Side-chain changes in a nanobody designed against a DUF3127 domain-containing protein

The target is a DUF3127 domain-containing protein with the sequence: MKVNNPRHPHKCTVYRIIGEDSFSDGKKVILYEGICRKEGSTNLGTFKTDNVIKSDYLLSLPEIVEGILAGDLIDVTDRQGTFTQCMVTDSYAGNLGTTVYFNLAKN

The starting nanobody, numbered sequentially along its chain, is: QVQLVESGGGLVQAGGSLRLSCAASGFTVYNNVIYWYRQAPGKEREWVAAISTRYDSTEYADSVKGRFTISRDNAKNTVYLQMNSLKPEDTAVYYCYVDRRRKYWGQGTQVTVSA

A model of the two together, with the target as the first chain:
Amino acid sequence: MKVNNPRHPHKCTVYRIIGEDSFSDGKKVILYEGICRKEGSTNLGTFKTDNVIKSDYLLSLPEIVEGILAGDLIDVTDRQGTFTQCMVTDSYAGNLGTTVYFNLAKN
Amino acid sequence: QVQLVESGGGLVQAGGSLRLSCAASGFTVYNNVIYWYRQAPGKEREWVAAISTRYDSTEYADSVKGRFTISRDNAKNTVYLQMNSLKPEDTAVYYCYVDRRRKYWGQGTQVTVSA
């Protein structure tokens, strides 16, 4: 279930769907898989585009993962359960690791 | 400056093999997803293969699966596309691609497969 790591007590997979079109489902490419921390966030994600996107959550990764982009997906398990196909809104890779802002999937 | 340079294209008979290279500069392939695309004359550019170089997580278009292999050498900052059992319909310009908040394409390398 949960790893006993107080800094990164949760588990996640960050992935990208590639090659999706009207005739085929996409393929899943793994960008990161391992321990993380899922936290609530009130941060408004700001891109260098014309949009401001609100992010309800963030994911702290203990590794530098520079290739994560808006629109990538997250499956994450915390003590409340497993949340799938969460959508990345922004990502920042710094010297201490990576912060990934995201929202839960809404159906 | 982000730059991608493809090489290794050429003329080959059907059933033959080629190995394409994509040399990257201005960023490290290790932390990125690198793609191969191709474009045949008169057709739209189509995705061929992708690699997340951190985990060697690879995926292929159905038309090339089992014949093409994408791989990497992080020390050389280079991604490869090994193309086996080539068919005339594989004839195209092959492009290396990365999305790093901007879309970067190489100039392409021509692959021609004769019957």
């Amino acid at each position: 279930m949960k790893v006993n790591n107080p800094r990164h007590p949760h588990k996640c997979t960050v992935y990208r769907i590639i090659g999706e079109d009207s005739f085929s489902d996409g393929k899943k490419v793994i960008l990161y898989e391992g321990i993380c921390r899922k936290e609530g966030s009130t941060n408004l994600g700001t891109f260098k585009t014309d949009n401001v996107i609100k992010s309800d959550y963030l994911l702290s990764l203990p590794e530098i993962v520079e290739g994560i982009l808006a629109g990538d997906l997250i499956d994450v398990t915390d003590r409340q359960g497993t949340f799938t196909q969460c959508m990345v809104t922004d990502s920042y890779a710094g010297n201490l690791g990576t912060t990934v802002y995201f929202n839960l999937a809404k159906n | 400056q982000v730059q991608l340079v493809e090489s290794g294209g050429g003329l080959v008979q059907a059933g033959g093999s080629l190995r394409l290279s994509c040399a990257a500069s201005g960023f490290t392939v290790y932390n990125n997803v690198i793609y191969w695309y191709r474009q045949a004359p008169g057709k739209e550019r189509e995705w061929v293969a992708a690699i997340s170089t951190r985990y060697d997580s690879t995926e292929y278009a159905d038309s090339v699966k089992g014949r093409f292999t994408i791989s990497r050498d992080n020390a050389k900052n280079t991604v490869y596309l090994q193309m086996n059992s080539l068919k005339p319909e594989d004839t195209a310009v092959y492009y290396c691609y990365v999305d790093r908040r901007r879309k970067y394409w190489g100039q392409g390398t021509q692959v021609t497969v004769s019957a």

All structures and binding effects described here are computed predictions, not experimental measurements.

Changing Ser57 to Thr in CDR2 likely makes the binder looser than the starting design, which remains the incumbent. Ser57 lies against target Ile30 and hydrogen-bonds to its backbone, whereas Thr only grazes that residue. Thr keeps the hydroxyl, but its extra methyl may prevent that group from facing the target strand.

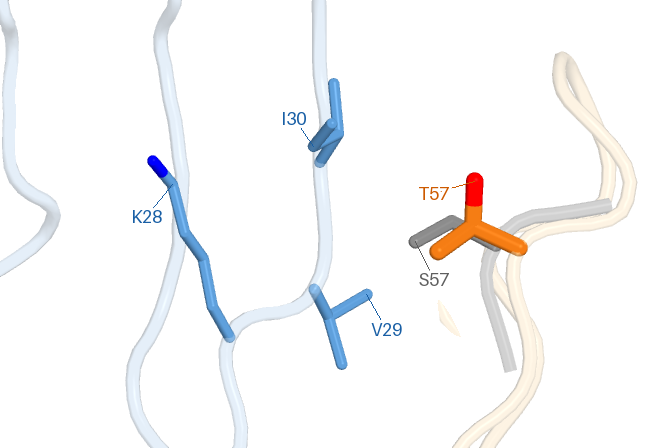
Binder Ser57 to Thr near target Lys28, Val29 and Ile30, with the old side chain gray, the new one orange and target residues blue. Only one of the repeated predictions is pictured each time, with dashes for its possible hydrogen bonds; the text counts only contacts that most of the models share.

Asn31 to Thr, in CDR1, probably leaves the binder holding the target much less tightly. Asn31 rests against target Glu66 and shares a backbone-to-backbone hydrogen bond with Gly67. Thr could in principle keep that bond, but the mutant has no reliably modelled pose, and the contacts do not explain the loss.

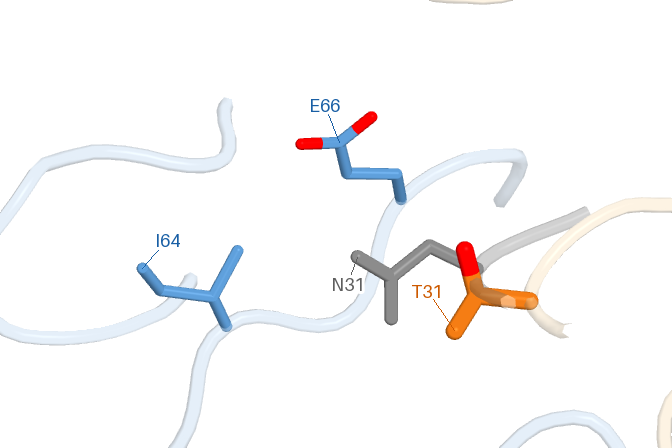
Binder Asn31 to Thr near target Ile64 and Glu66.

After Tyr35 to Gly, Ala50 to Gln and Arg101 to Lys, predicted affinity is much lower. In the incumbent, Tyr35 hydrogen-bonds to target Arg16 and covers Ile18, which Ala50 just brushes. Arg101, in CDR3, forms a salt bridge with target Asp90 and a hydrogen bond to the Ser91 backbone. The mutant's placement is uncertain. Removing the tyrosine ring and hydroxyl is a plausible cause, but no change is isolated.

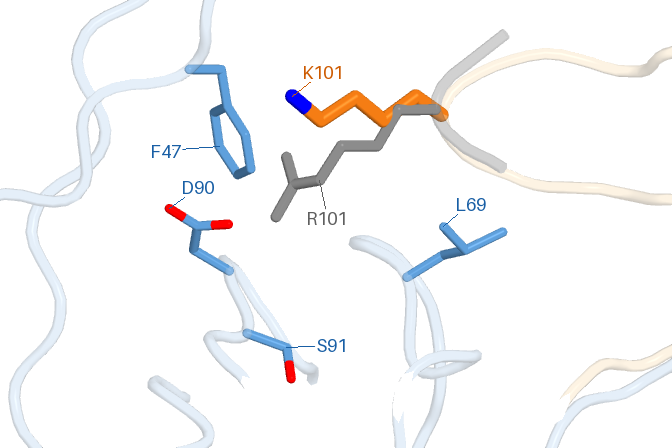
Binder Arg101 to Lys, overlaid on the incumbent's pose, near target Leu69, Asp90 and Ser91.

The combination of Asn31 to Ala, Ser52 to Ile and Arg100 to Lys is predicted to reduce binding. Ser52, in CDR2, hydrogen-bonds to the backbone of target Ile30, which an Ile side chain cannot do. Asn31 and, marginally, Arg100 contact target Glu66. Without a dependable pose for the mutant, the cost cannot be divided among the three.

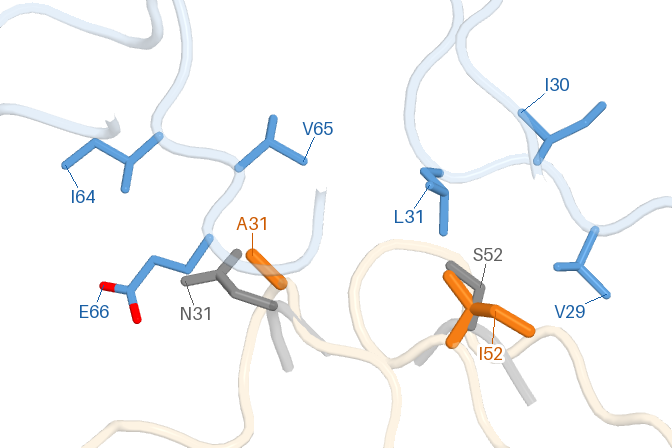
Binder Asn31 to Ala and Ser52 to Ile near target Val29, Ile30, Leu31 and Glu66.

If Ser52 to Phe, Tyr55 to Leu and Arg101 to Ile are made, binding is likely to be far poorer. Tyr55, in CDR2, lies along target Ile30, Leu31 and Tyr32 and hydrogen-bonds to the Glu33 backbone. All three replacements lack polar groups, so the side-chain bonds to target Ile30, Glu33, Asp90 and Ser91 cannot survive. This combined loss may be why no convincing complex emerges.

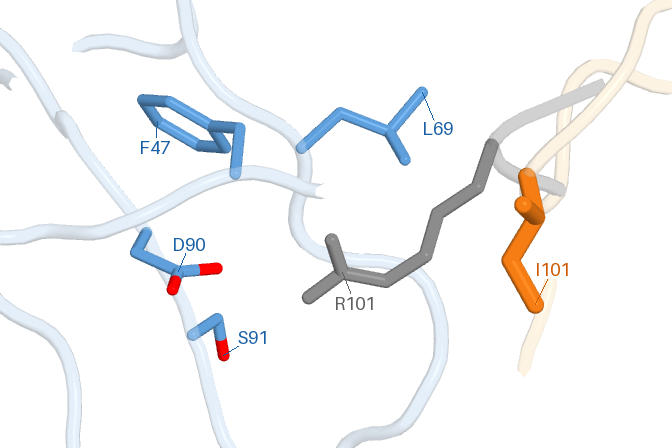
Binder Arg101 to Ile, overlaid on the incumbent's pose, near target Leu69, Asp90 and Ser91.

Thr53 to Val, Ser57 to Arg and Lys103 to Glu together likely make the binder much looser than the incumbent, and its position on the target is unresolved. Neither Thr53 nor Lys103 touches the target consistently. Only the change at 57 replaces a direct contact, with target Ile30, although the others could act through loop shape or charge.

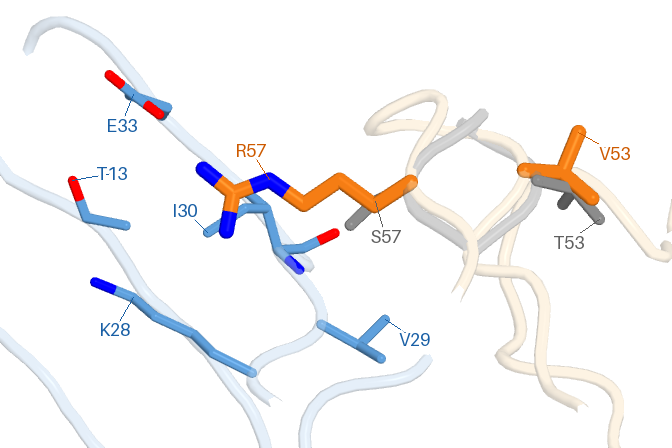
Binder Ser57 to Arg and Thr53 to Val, overlaid on the incumbent's pose, near target Lys28, Val29, Ile30 and Glu33.

Ser52 to Asp probably leaves the binder attached far less tightly, with no trustworthy pose. The serine's hydrogen bond to target Ile30 lies between the hydrophobic Val29 and Leu31. A carboxylate here would presumably give up water without finding a compensating charge.

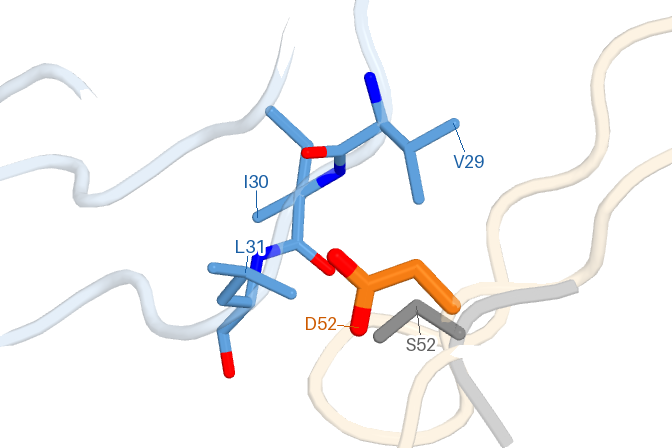
Binder Ser52 to Asp, overlaid on the incumbent's pose, near target Val29, Ile30 and Leu31.

After Arg54 to Met, in CDR2, the computed affinity is much lower. Arg54 makes a salt bridge with target Glu63 and a hydrogen bond to the Ile64 backbone. Met is long and flexible but can make neither interaction. The mutant cannot be placed with confidence, suggesting that the guanidinium group anchors the binder to this acidic loop.

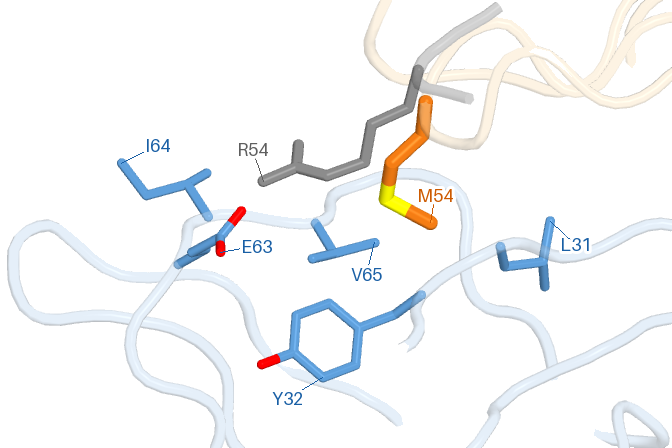
Binder Arg54 to Met, overlaid on the incumbent's pose, near target Glu63, Ile64 and Val65.

Val33 to Thr, in CDR1, is expected to reduce binding sharply, and it yields no credible pose. Val33 makes only glancing contact with target Arg16, Val29 and Leu31. Since Thr has nearly the same shape, the result suggests that a hydroxyl is poorly accommodated in this largely nonpolar spot.

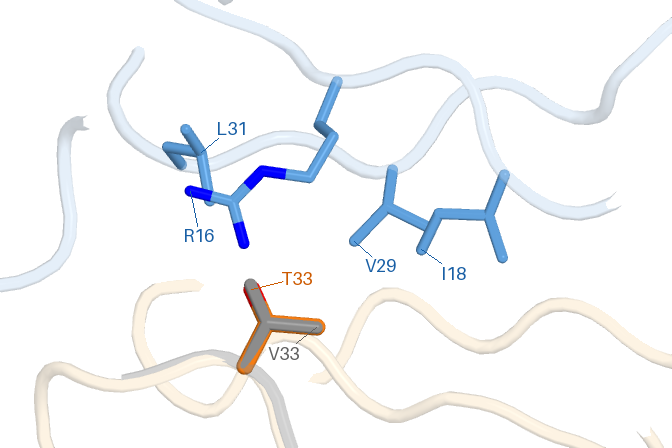
Binder Val33 to Thr, overlaid on the incumbent's pose, near target Arg16, Val29 and Leu31.

If Tyr55 to Arg is made, binding is likely to be much poorer. Arg can donate hydrogen bonds, but it lacks the broad ring that Tyr sets against target Ile30, Leu31 and Tyr32 while reaching the Glu33 backbone. The mutant's pose is uncertain, and the aromatic surface seems the likeliest thing missing.

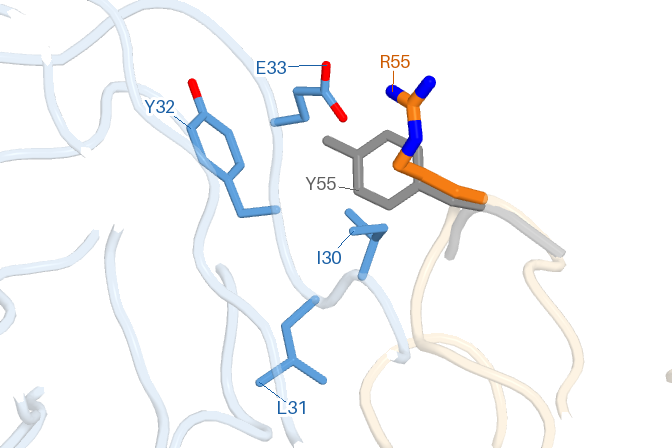
Binder Tyr55 to Arg, overlaid on the incumbent's pose, near target Ile30, Leu31, Tyr32 and Glu33.

Ser52 to Phe on its own likely makes the binder looser than the incumbent, again without a reliable pose. The hydrogen bond to target Ile30 is forfeited, and the ring may be too large for the space beside Val29 and Leu31. The penalty is milder than with Asp, consistent with this site tolerating bulk better than charge.

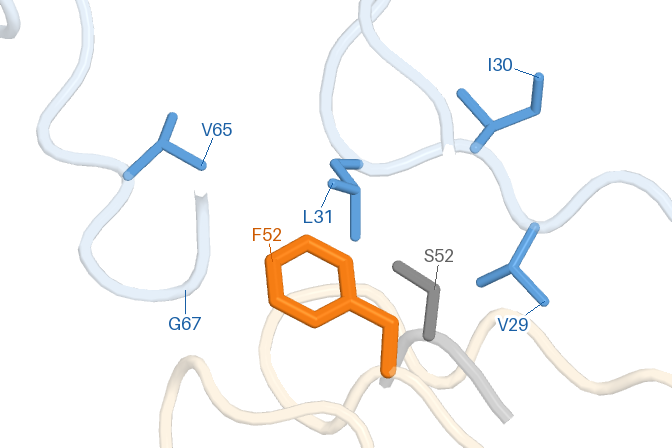
Binder Ser52 to Phe near target Val29, Ile30 and Leu31.

Val33 to Arg probably leaves the binder holding the target far more weakly. A long, positive side chain replaces a small one that lightly touches target Arg16, Val29 and Leu31, and the complex is poorly defined. Crowding and repulsion from Arg16 may contribute, though the shared lesson of Thr and Arg seems to be that polarity suits this position badly.

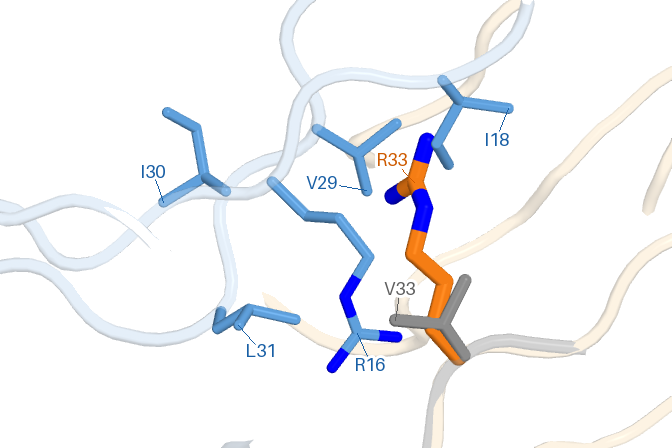
Binder Val33 to Arg, overlaid on the incumbent's pose, near target Arg16, Val29 and Leu31.

After Asn31 to Ile, Thr53 to Val and Ser57 to Arg, the modelled affinity is much lower. The changes affect the contacts of Asn31 with target Glu66 and Gly67 and of Ser57 with Ile30, while Thr53 has no regular partner. No firm pose results. The changes at 53 and 57 also occur in an earlier weak mutant, so Ile31 need not be responsible.

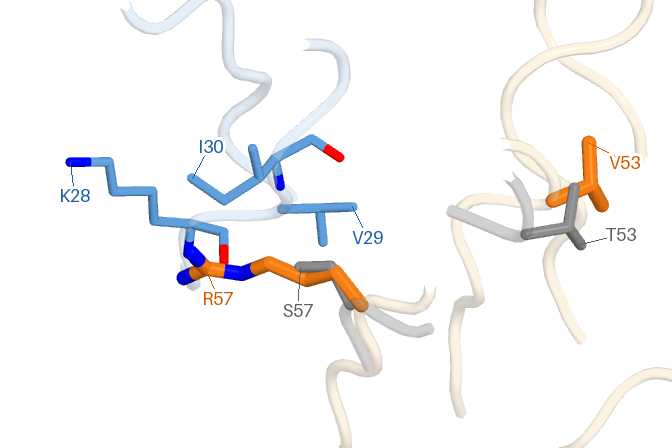
Binder Ser57 to Arg and Thr53 to Val, overlaid on the incumbent's pose, near target Lys28, Val29 and Ile30.

Together, Asn31 to Asp, Val33 to Phe and Ala50 to Gly are predicted to reduce binding greatly. Asp brings a negative charge toward target Glu66, Phe adds bulk near Val29 and Leu31, and Gly removes a faint contact with Ile18. Any of these could matter, and the mutant's uncertain placement does not distinguish them.

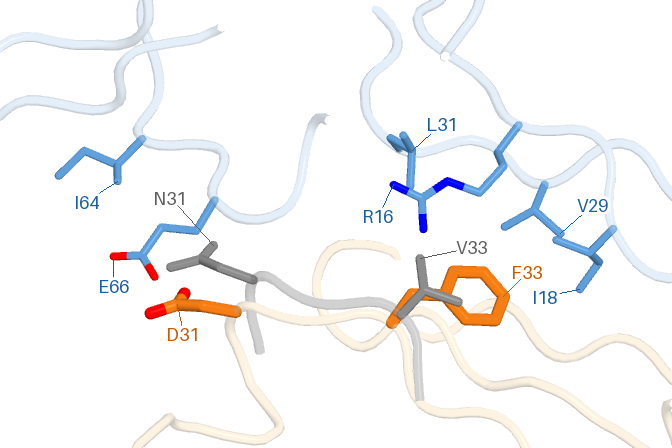
Binder Val33 to Phe and Asn31 to Asp near target Arg16, Val29, Leu31 and Glu66.

If Ser57 to Arg is made alone, binding is likely to be far poorer, with no well-supported pose. This change could thus account for both triple mutants containing it. Thr and Arg are both larger than Ser, which suggests little room beside target Ile30, and Arg also brings positive charge near Lys28.

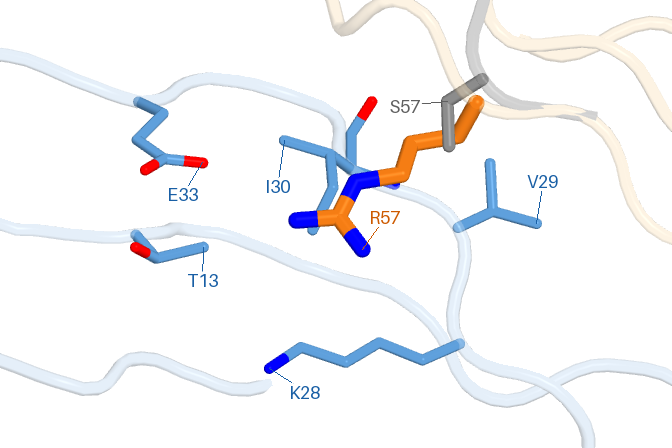
Binder Ser57 to Arg, overlaid on the incumbent's pose, near target Lys28, Val29 and Ile30.

Ser52 to Val likely makes the binder much tighter than the incumbent, and this mutant takes its place. The hydrogen bond to target Ile30 gives way to nonpolar contact with Val29 and Leu31. Elsewhere, Ser57 loses its hold on Ile30, and Asn31 trades its bond with target Gly67 for one to the Ile64 backbone. Val appears to fit a small hydrophobic space where Asp is too polar and Phe too large. Ile may also be too long, but it appears only alongside other changes.

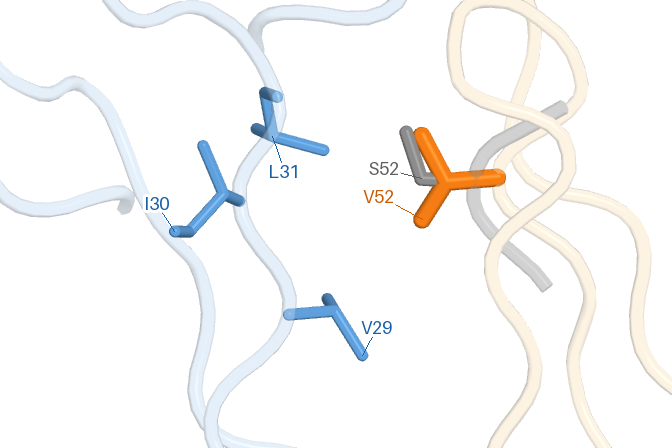
Binder Ser52 to Val near target Val29, Ile30 and Leu31.

Adding Asn31 to Ile, Arg100 to Tyr and Arg101 to Lys probably leaves the binder holding the target more tightly, and all three are retained. In the Val52 incumbent, Arg100 forms a salt bridge with target Glu66; Tyr instead hydrogen-bonds to that residue and lies against it. Ile31 gives up the contacts with target Ile64, Val65 and Glu66, and Lys101 those with Asp90 and Ser91, neither finding a lasting partner. Binder Tyr30 now meets Glu66, Asn32 bonds to its backbone, and binder Lys65 is no longer close to the like-charged target Lys27. Closer enclosure of Glu66 may explain the gain, but no single change can be credited.

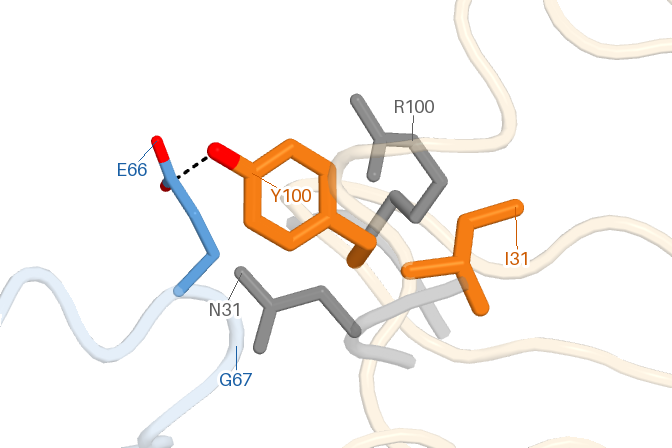
Binder Asn31 to Ile and Arg100 to Tyr near target Glu66 and Gly67, with the earlier binder overlaid on the new pose.

The best design overall carries Ile31, Val52, Tyr100 and Lys101. It has a confidently modelled interface and is predicted to bind far better than the starting design. Its sequence is: QVQLVESGGGLVQAGGSLRLSCAASGFTVYINVIYWYRQAPGKEREWVAAIVTRYDSTEYADSVKGRFTISRDNAKNTVYLQMNSLKPEDTAVYYCYVDYKRKYWGQGTQVTVSA

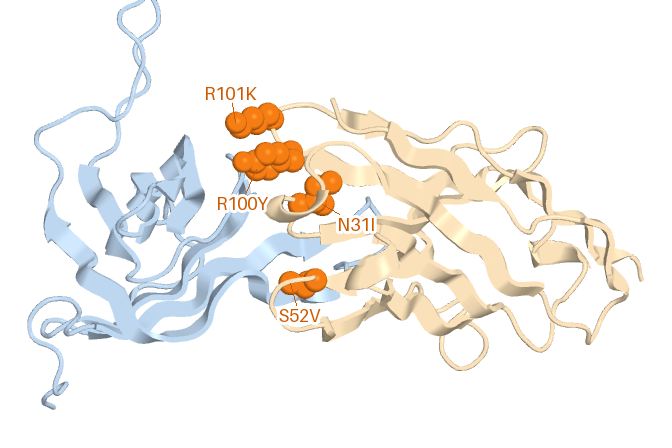
The final complex, with the target pale blue, the binder pale orange and side chains that differ from the start as orange spheres.

Along the target strand from Lys27 to Glu33, the predictions favor a compact hydrophobic residue at binder position 52, against Val29, and a tyrosine at 55 that covers Ile30 and Tyr32 and bonds to the Glu33 backbone. On the acidic target loop, they favor Arg54 pairing with Glu63, while Tyr30, Asn32 and Tyr100 surround Glu66. Other binder contacts persist, though none is tested alone: Tyr35 with target Arg16 and Ile18, Trp47 with Ile18, Gly19 and Lys27, Glu59 with Lys27 and Val29, Asp62 with Lys27, and Asp99 with Leu69. The salt bridge to target Asp90 appears dispensable in the final setting. The predictions disfavor negative charge or a large ring at binder position 52, polar residues at 33, larger residues at 57, Thr at 31 in the starting design, and loss of the arginine at 54 or the tyrosine at 55.